The target is putative transient receptor potential channel 2 isoform 3, from Plagiorchiida: MDPATQDDEDTKPTASESSLSVPATNGKKSQVTGPEELPSMFENTHFFIHKKAIPSDEERIIQRLIVAFSGTLHQYMSSDVQFVVTRSVWNEEFDTALADNANLIFVRPDWILACDEQARRVPFQKYLVVG

The starting design is a three-helix minibinder of 67 residues: QSRKEILRELAAIMKRLEEIEKKGGLTKAVARAYFMAYKMYKAVEKGNYSDDEEYLRYLKYLLAKLQ

The site centers on a target helix carrying basic R60 and R64 beside nonpolar L65, V67, A68 and F69. Around it lie the target's S70, its acidic D116 and a loop including V32, P35 and L38. All structures and outcomes here are computed predictions, not measurements. Each candidate is compared with the parent sequence, the best design so far, and substitutions carry forward only where stated.

The first candidate is L26W+K39Y+Y49F. The binder's loop residue L26 rests on target Q63, R64 and V67, its K39 touches target L38 and forms a salt bridge with D116, and its Y49 has no steady contact. With these substitutions, predicted affinity falls sharply. No reliable pose emerges, so blame is hard to assign, though tryptophan may be too bulky for leucine's place.

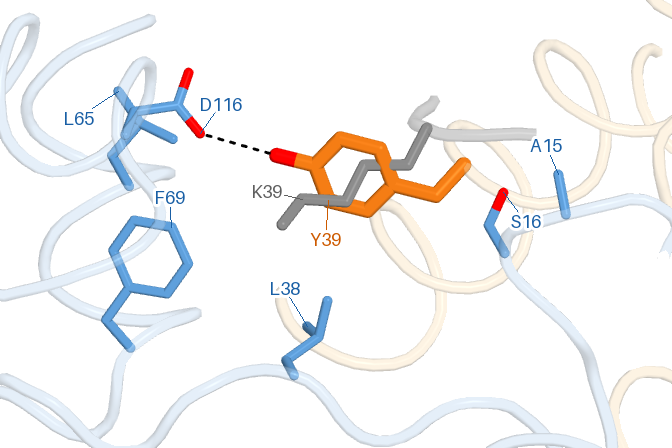
K39Y is shown near target L38, F69 and D116, with the old side chain gray, the new one orange and target residues blue. Dashes in these pictures mark polar contacts in a single prediction; the discussion ignores those that don't recur across predictions.

In R32F+Y49T+E54M, the old R32, on helix 2, hydrogen-bonds to the target backbone at L38 and A68, while binder E54 grazes target V32. If you make these substitutions, predicted binding drops steeply. The binder finds no convincing placement, perhaps partly because phenylalanine cannot supply those hydrogen bonds.

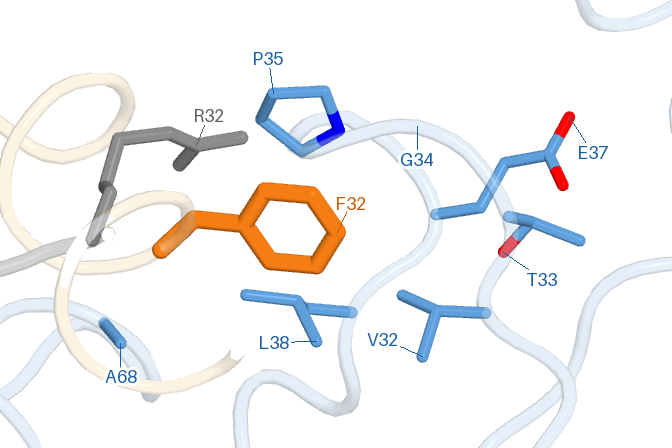
R32F is shown near target P35, L38 and A68.

F35L changes a helix 2 residue that lies against target R64 and L65. The predicted effect is favorable, and this becomes the parent sequence. Leucine settles among target L38, L65 and A68 as the pose shifts, although binder R32 and Y34 lose their hydrogen bonds. The smaller side chain probably fits this nonpolar patch well enough to outweigh the loss.

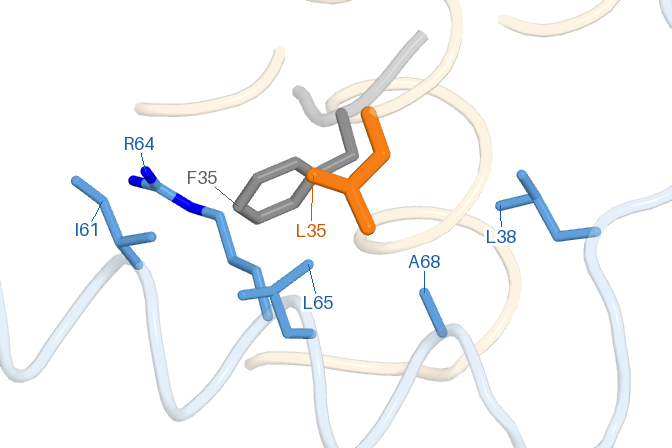
F35L is shown with target L38, R64, L65 and A68.

K28L+R32Q+K39R alters three helix 2 residues, which respectively hydrogen-bond to target S70, touch L38 and pair with D116. Affinity is expected to decrease. Binder Q32 bonds to the backbone of target A68 and R39 keeps the salt bridge, but L28 trades the S70 bond for contact with A68, which may be the costly part.

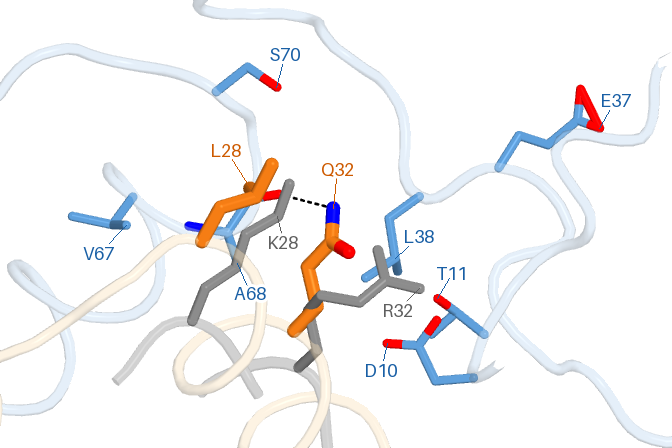
R32Q and K28L are shown near target L38, A68 and S70.

K39Y+K46S+L62M replaces the lysine paired with target D116 and two residues without steady contacts. Modelled binding stays about level. Tyrosine hydrogen-bonds to D116, apparently a fair exchange for the salt bridge.

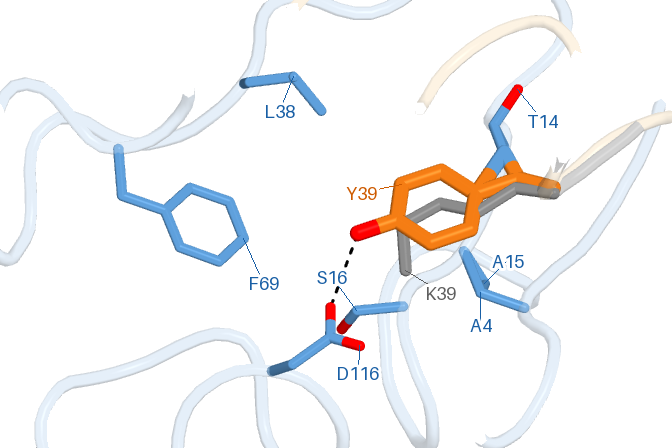
K39Y is shown near target L38 and D116, with the old binder overlaid on the new pose.

In R32Q+M36I+K46S+L62M, the old R32 and M36 touch target L38 and P35, respectively, and the other two lack steady partners. The computed effect is favorable, and all four carry forward. Binder Q32 lies against target L38 and A68, bonding to the latter's backbone, while I36 only brushes the loop. Glutamine's amide plausibly helps, but it also appeared in a weaker candidate and cannot take sole credit.

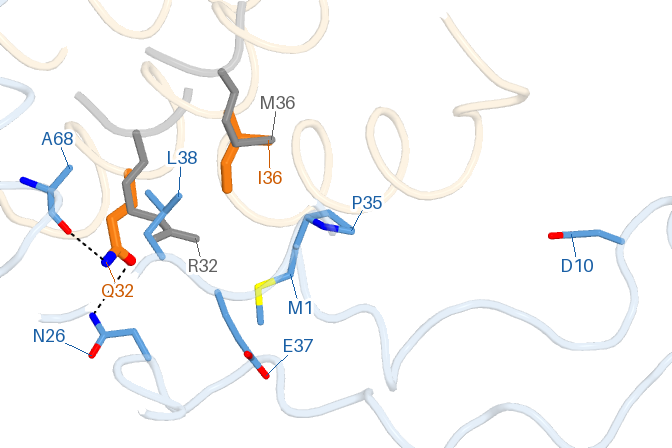
R32Q and M36I are shown near target P35, L38 and A68.

Y38S+K39Y changes a helix 2 tyrosine with no steady contact and its neighbor, which pairs with target D116. Affinity is predicted to increase, and both join the parent sequence. In a different pose, binder Y39 hydrogen-bonds to D116 and S38 grazes target T14. Since K39Y was earlier part of a neutral candidate, removing the ring at binder position 38 may be what permits the new arrangement.

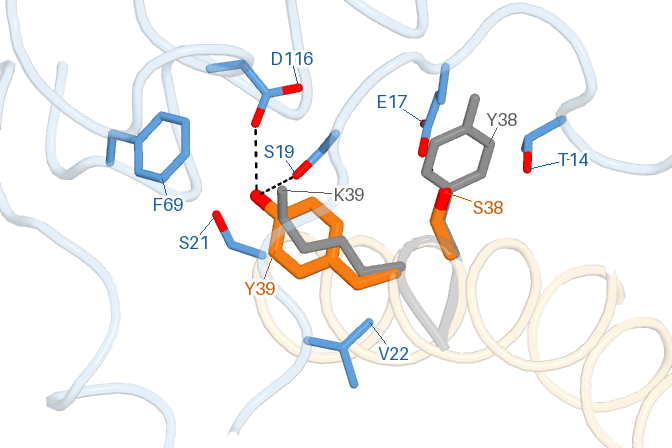
K39Y and Y38S are shown near target T14, F69 and D116, with the old binder overlaid on the new pose.

K4E reverses a helix 1 charge that has no steady target partner. If you make it, predicted binding holds about steady. The glutamate also stays clear of the target, which likely explains this, although binder Y55 slips off target V32.

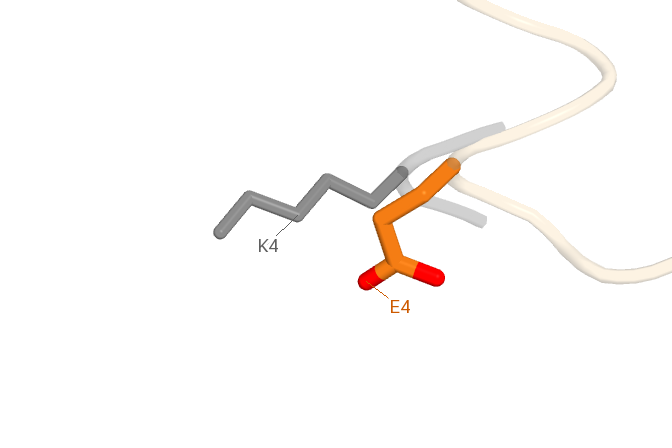
K4E is shown with no target residue close enough to draw.

T27M+S50I+D52A changes a loop threonine that grazes target V67 and two helix 3 residues without steady contacts. The predicted effect is favorable, and all three are kept. Binder M27 and I50 only brush target V67 and S30, but binder I36 now meets target L38, and M62 meets P35. The benefit may therefore come indirectly, through the shifted pose.

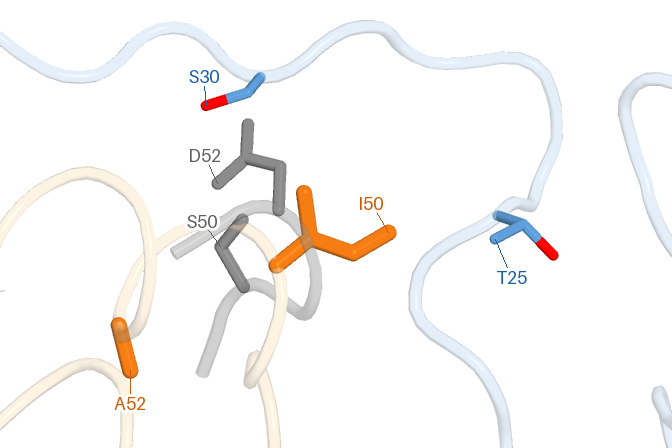
S50I and D52A are shown near target T25 and S30, with the old binder overlaid on the new pose.

In E21D+L35N+D51F, the old E21, on helix 1, pairs with target R60. Binder L35 fills the nonpolar patch, and D51 bonds to target S30 and touches V32. Affinity is expected to fall greatly, and no dependable pose results. A polar amide in the patch is a plausible cause, though either other change could contribute.

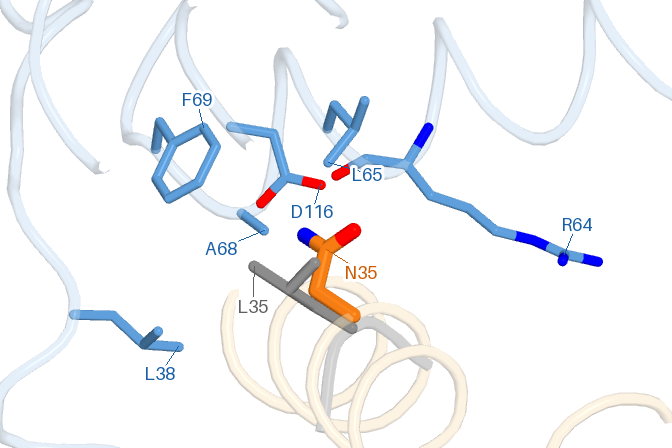
L35N is overlaid on the earlier pose near target L38, L65, A68 and F69.

N48M+D51Y replaces a loop residue without steady contacts and the helix 3 aspartate that engages target S30 and V32. Predicted binding goes down. Tyrosine keeps neither contact, and binder E54 and M62 lose their hold on the target loop, suggesting that D51 helps position helix 3.

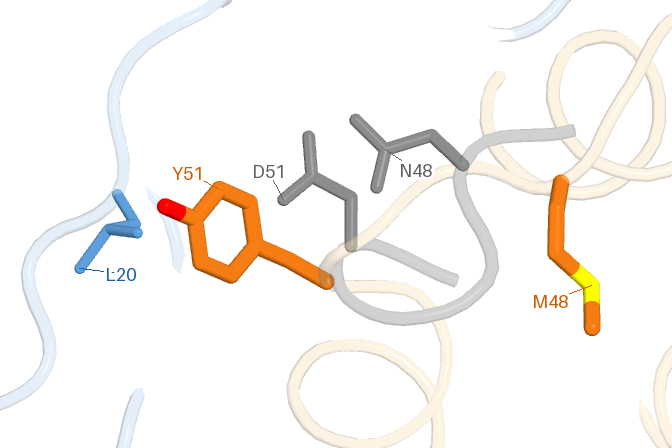
D51Y and N48M are shown with target L20, with the old binder overlaid on the new pose.

Y34R replaces a helix 2 ring lying against target R64. The computed effect is strongly detrimental, leaving no trustworthy pose. Here one substitution is responsible, probably because it removes aromatic packing and puts a positive charge near target R60 and R64.

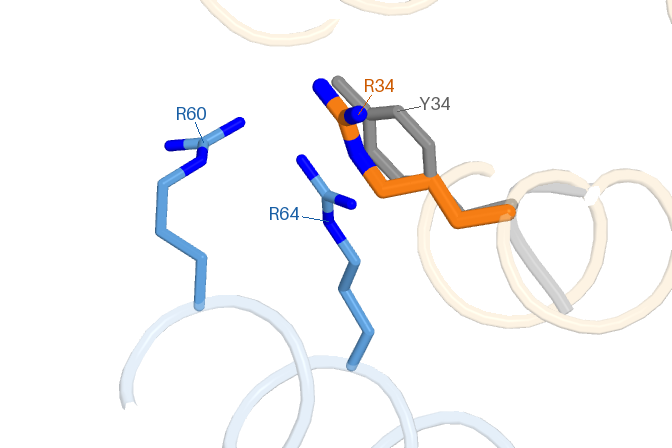
Y34R is overlaid on the earlier pose beside target R60 and R64.

In L26F+Y39L+E54D, the old residues respectively rest on the target helix, bond to D116 and touch V32. Predicted affinity decreases sharply. Without a reliable pose the cause is uncertain, but leucine cannot bond to D116, and an aromatic ring may again suit binder position 26 poorly.

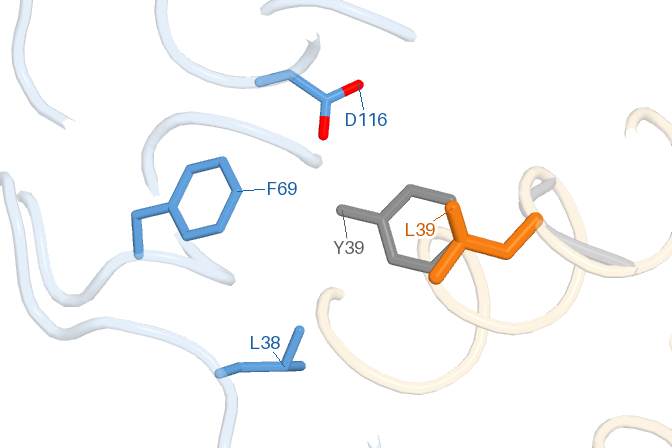
Y39L is overlaid on the earlier pose near target L38, F69 and D116.

K28R+L35V changes the lysine bonded to target S70 and the leucine in the nonpolar patch. Modelled binding stays about the same. Arginine bonds to target S70 and S40, while valine loses F69 but retains L38, L65 and A68, so both roles seem preserved.

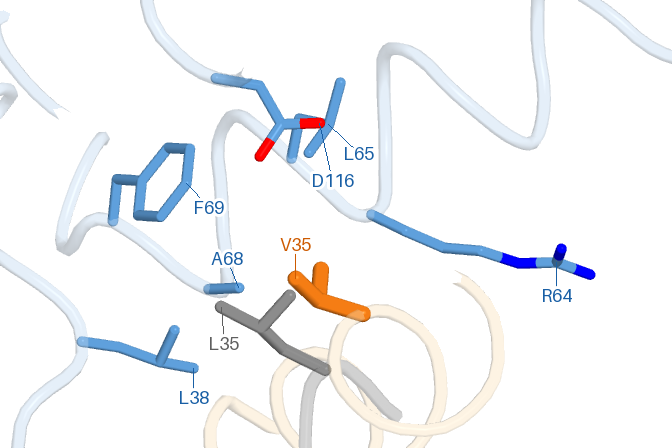
L35V is shown with target L38, L65, A68 and F69.

Q32D+L35I alters the glutamine bonded to the backbone of target A68 and that same leucine. The predicted effect is neutral. Isoleucine still covers the patch. Aspartate loses the backbone bond, but binder K28 moves from target S70 to take it over, perhaps compensating.

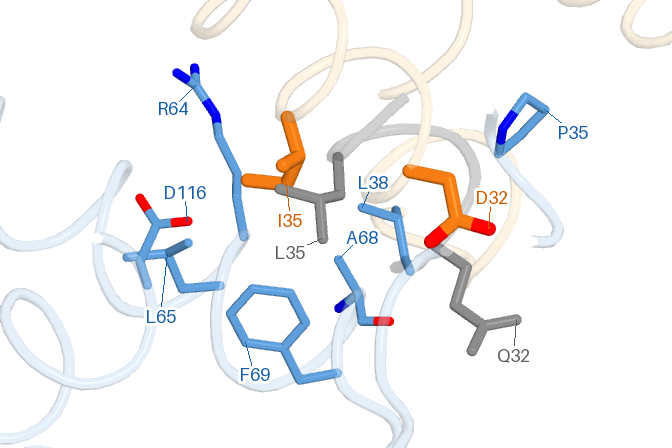
L35I and Q32D are shown near target L38, R64, L65 and A68.

I50L changes a helix 3 residue that just brushes target S30. Affinity is expected to stay put. Leucine makes no steady contact, so there was probably little to lose.

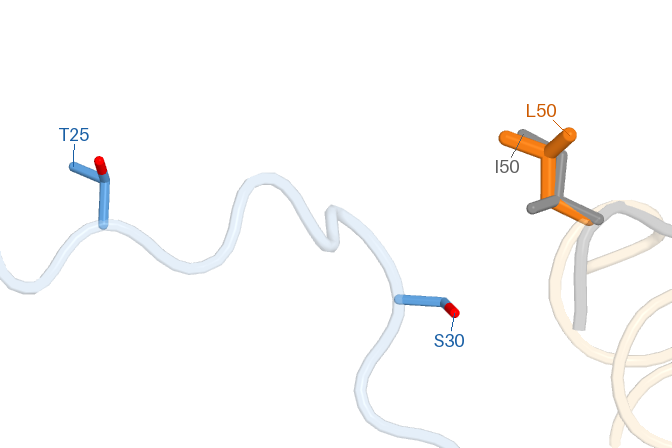
I50L is shown near target T25 and S30.

In Q32L+L35D+Y58E, the old Q32 bonds to target A68, L35 occupies the patch, and Y58 lies along target V32, G34 and P35. If you make these substitutions, predicted binding falls steeply. The pose changes: binder L32 packs without the hydrogen bond, E58 only skims the loop, and D35 sits against target L65 near D116. A charge on a nonpolar surface, close to another acid, likely compounds the loss of the tyrosine's packing.

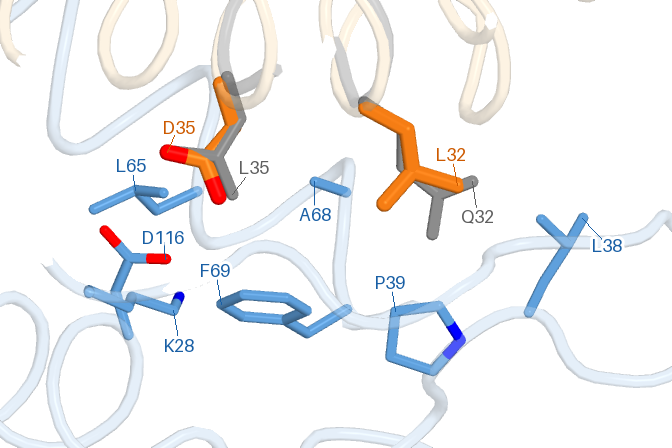
L35D and Q32L are shown near target L38, L65 and D116, with the old binder overlaid on the new pose.

The best design, T27M+R32Q+F35L+M36I+Y38S+K39Y+K46S+S50I+D52A+L62M, has a confidently modelled interface and is predicted to bind far better than the start: QSRKEILRELAAIMKRLEEIEKKGGLMKAVAQAYLIASYMYKAVESGNYIDAEEYLRYLKYMLAKLQ

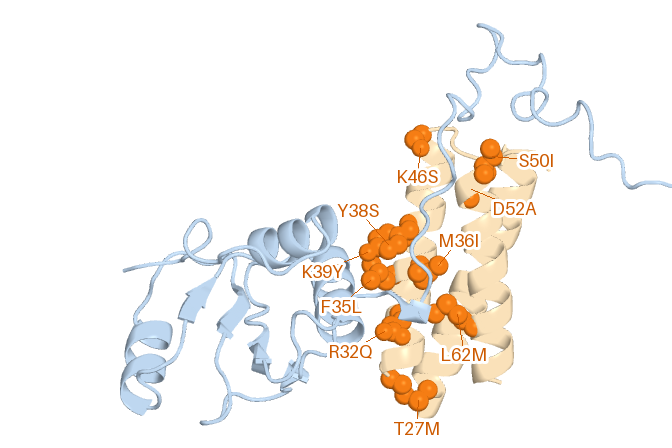
The final complex shows the target in pale blue and the binder in pale orange, with side chains that differ from the start as orange spheres.

The predictions favor an aliphatic residue at binder position 35 against target L38, L65 and A68. Leucine is the only gain isolated by a single substitution, and valine and isoleucine appear tolerated. Binder L26, A31 and Y34 cover the neighboring target helix, while I36, E54, Y55, Y58 and M62 lie along the target loop.

Around this core, the favored design places polar partners: binder E21 for target R60, K28 for S70, Q32 for the A68 backbone, D51 for S30, and Y39 and K42 for D116. Positions 28, 32 and 39 allow some variation. The predictions argue most directly against arginine at binder position 34. On the weaker evidence of combined substitutions, they also discourage polar or acidic residues at 35, aromatic rings at 26, 32 or 51, and an acid in place of Y58.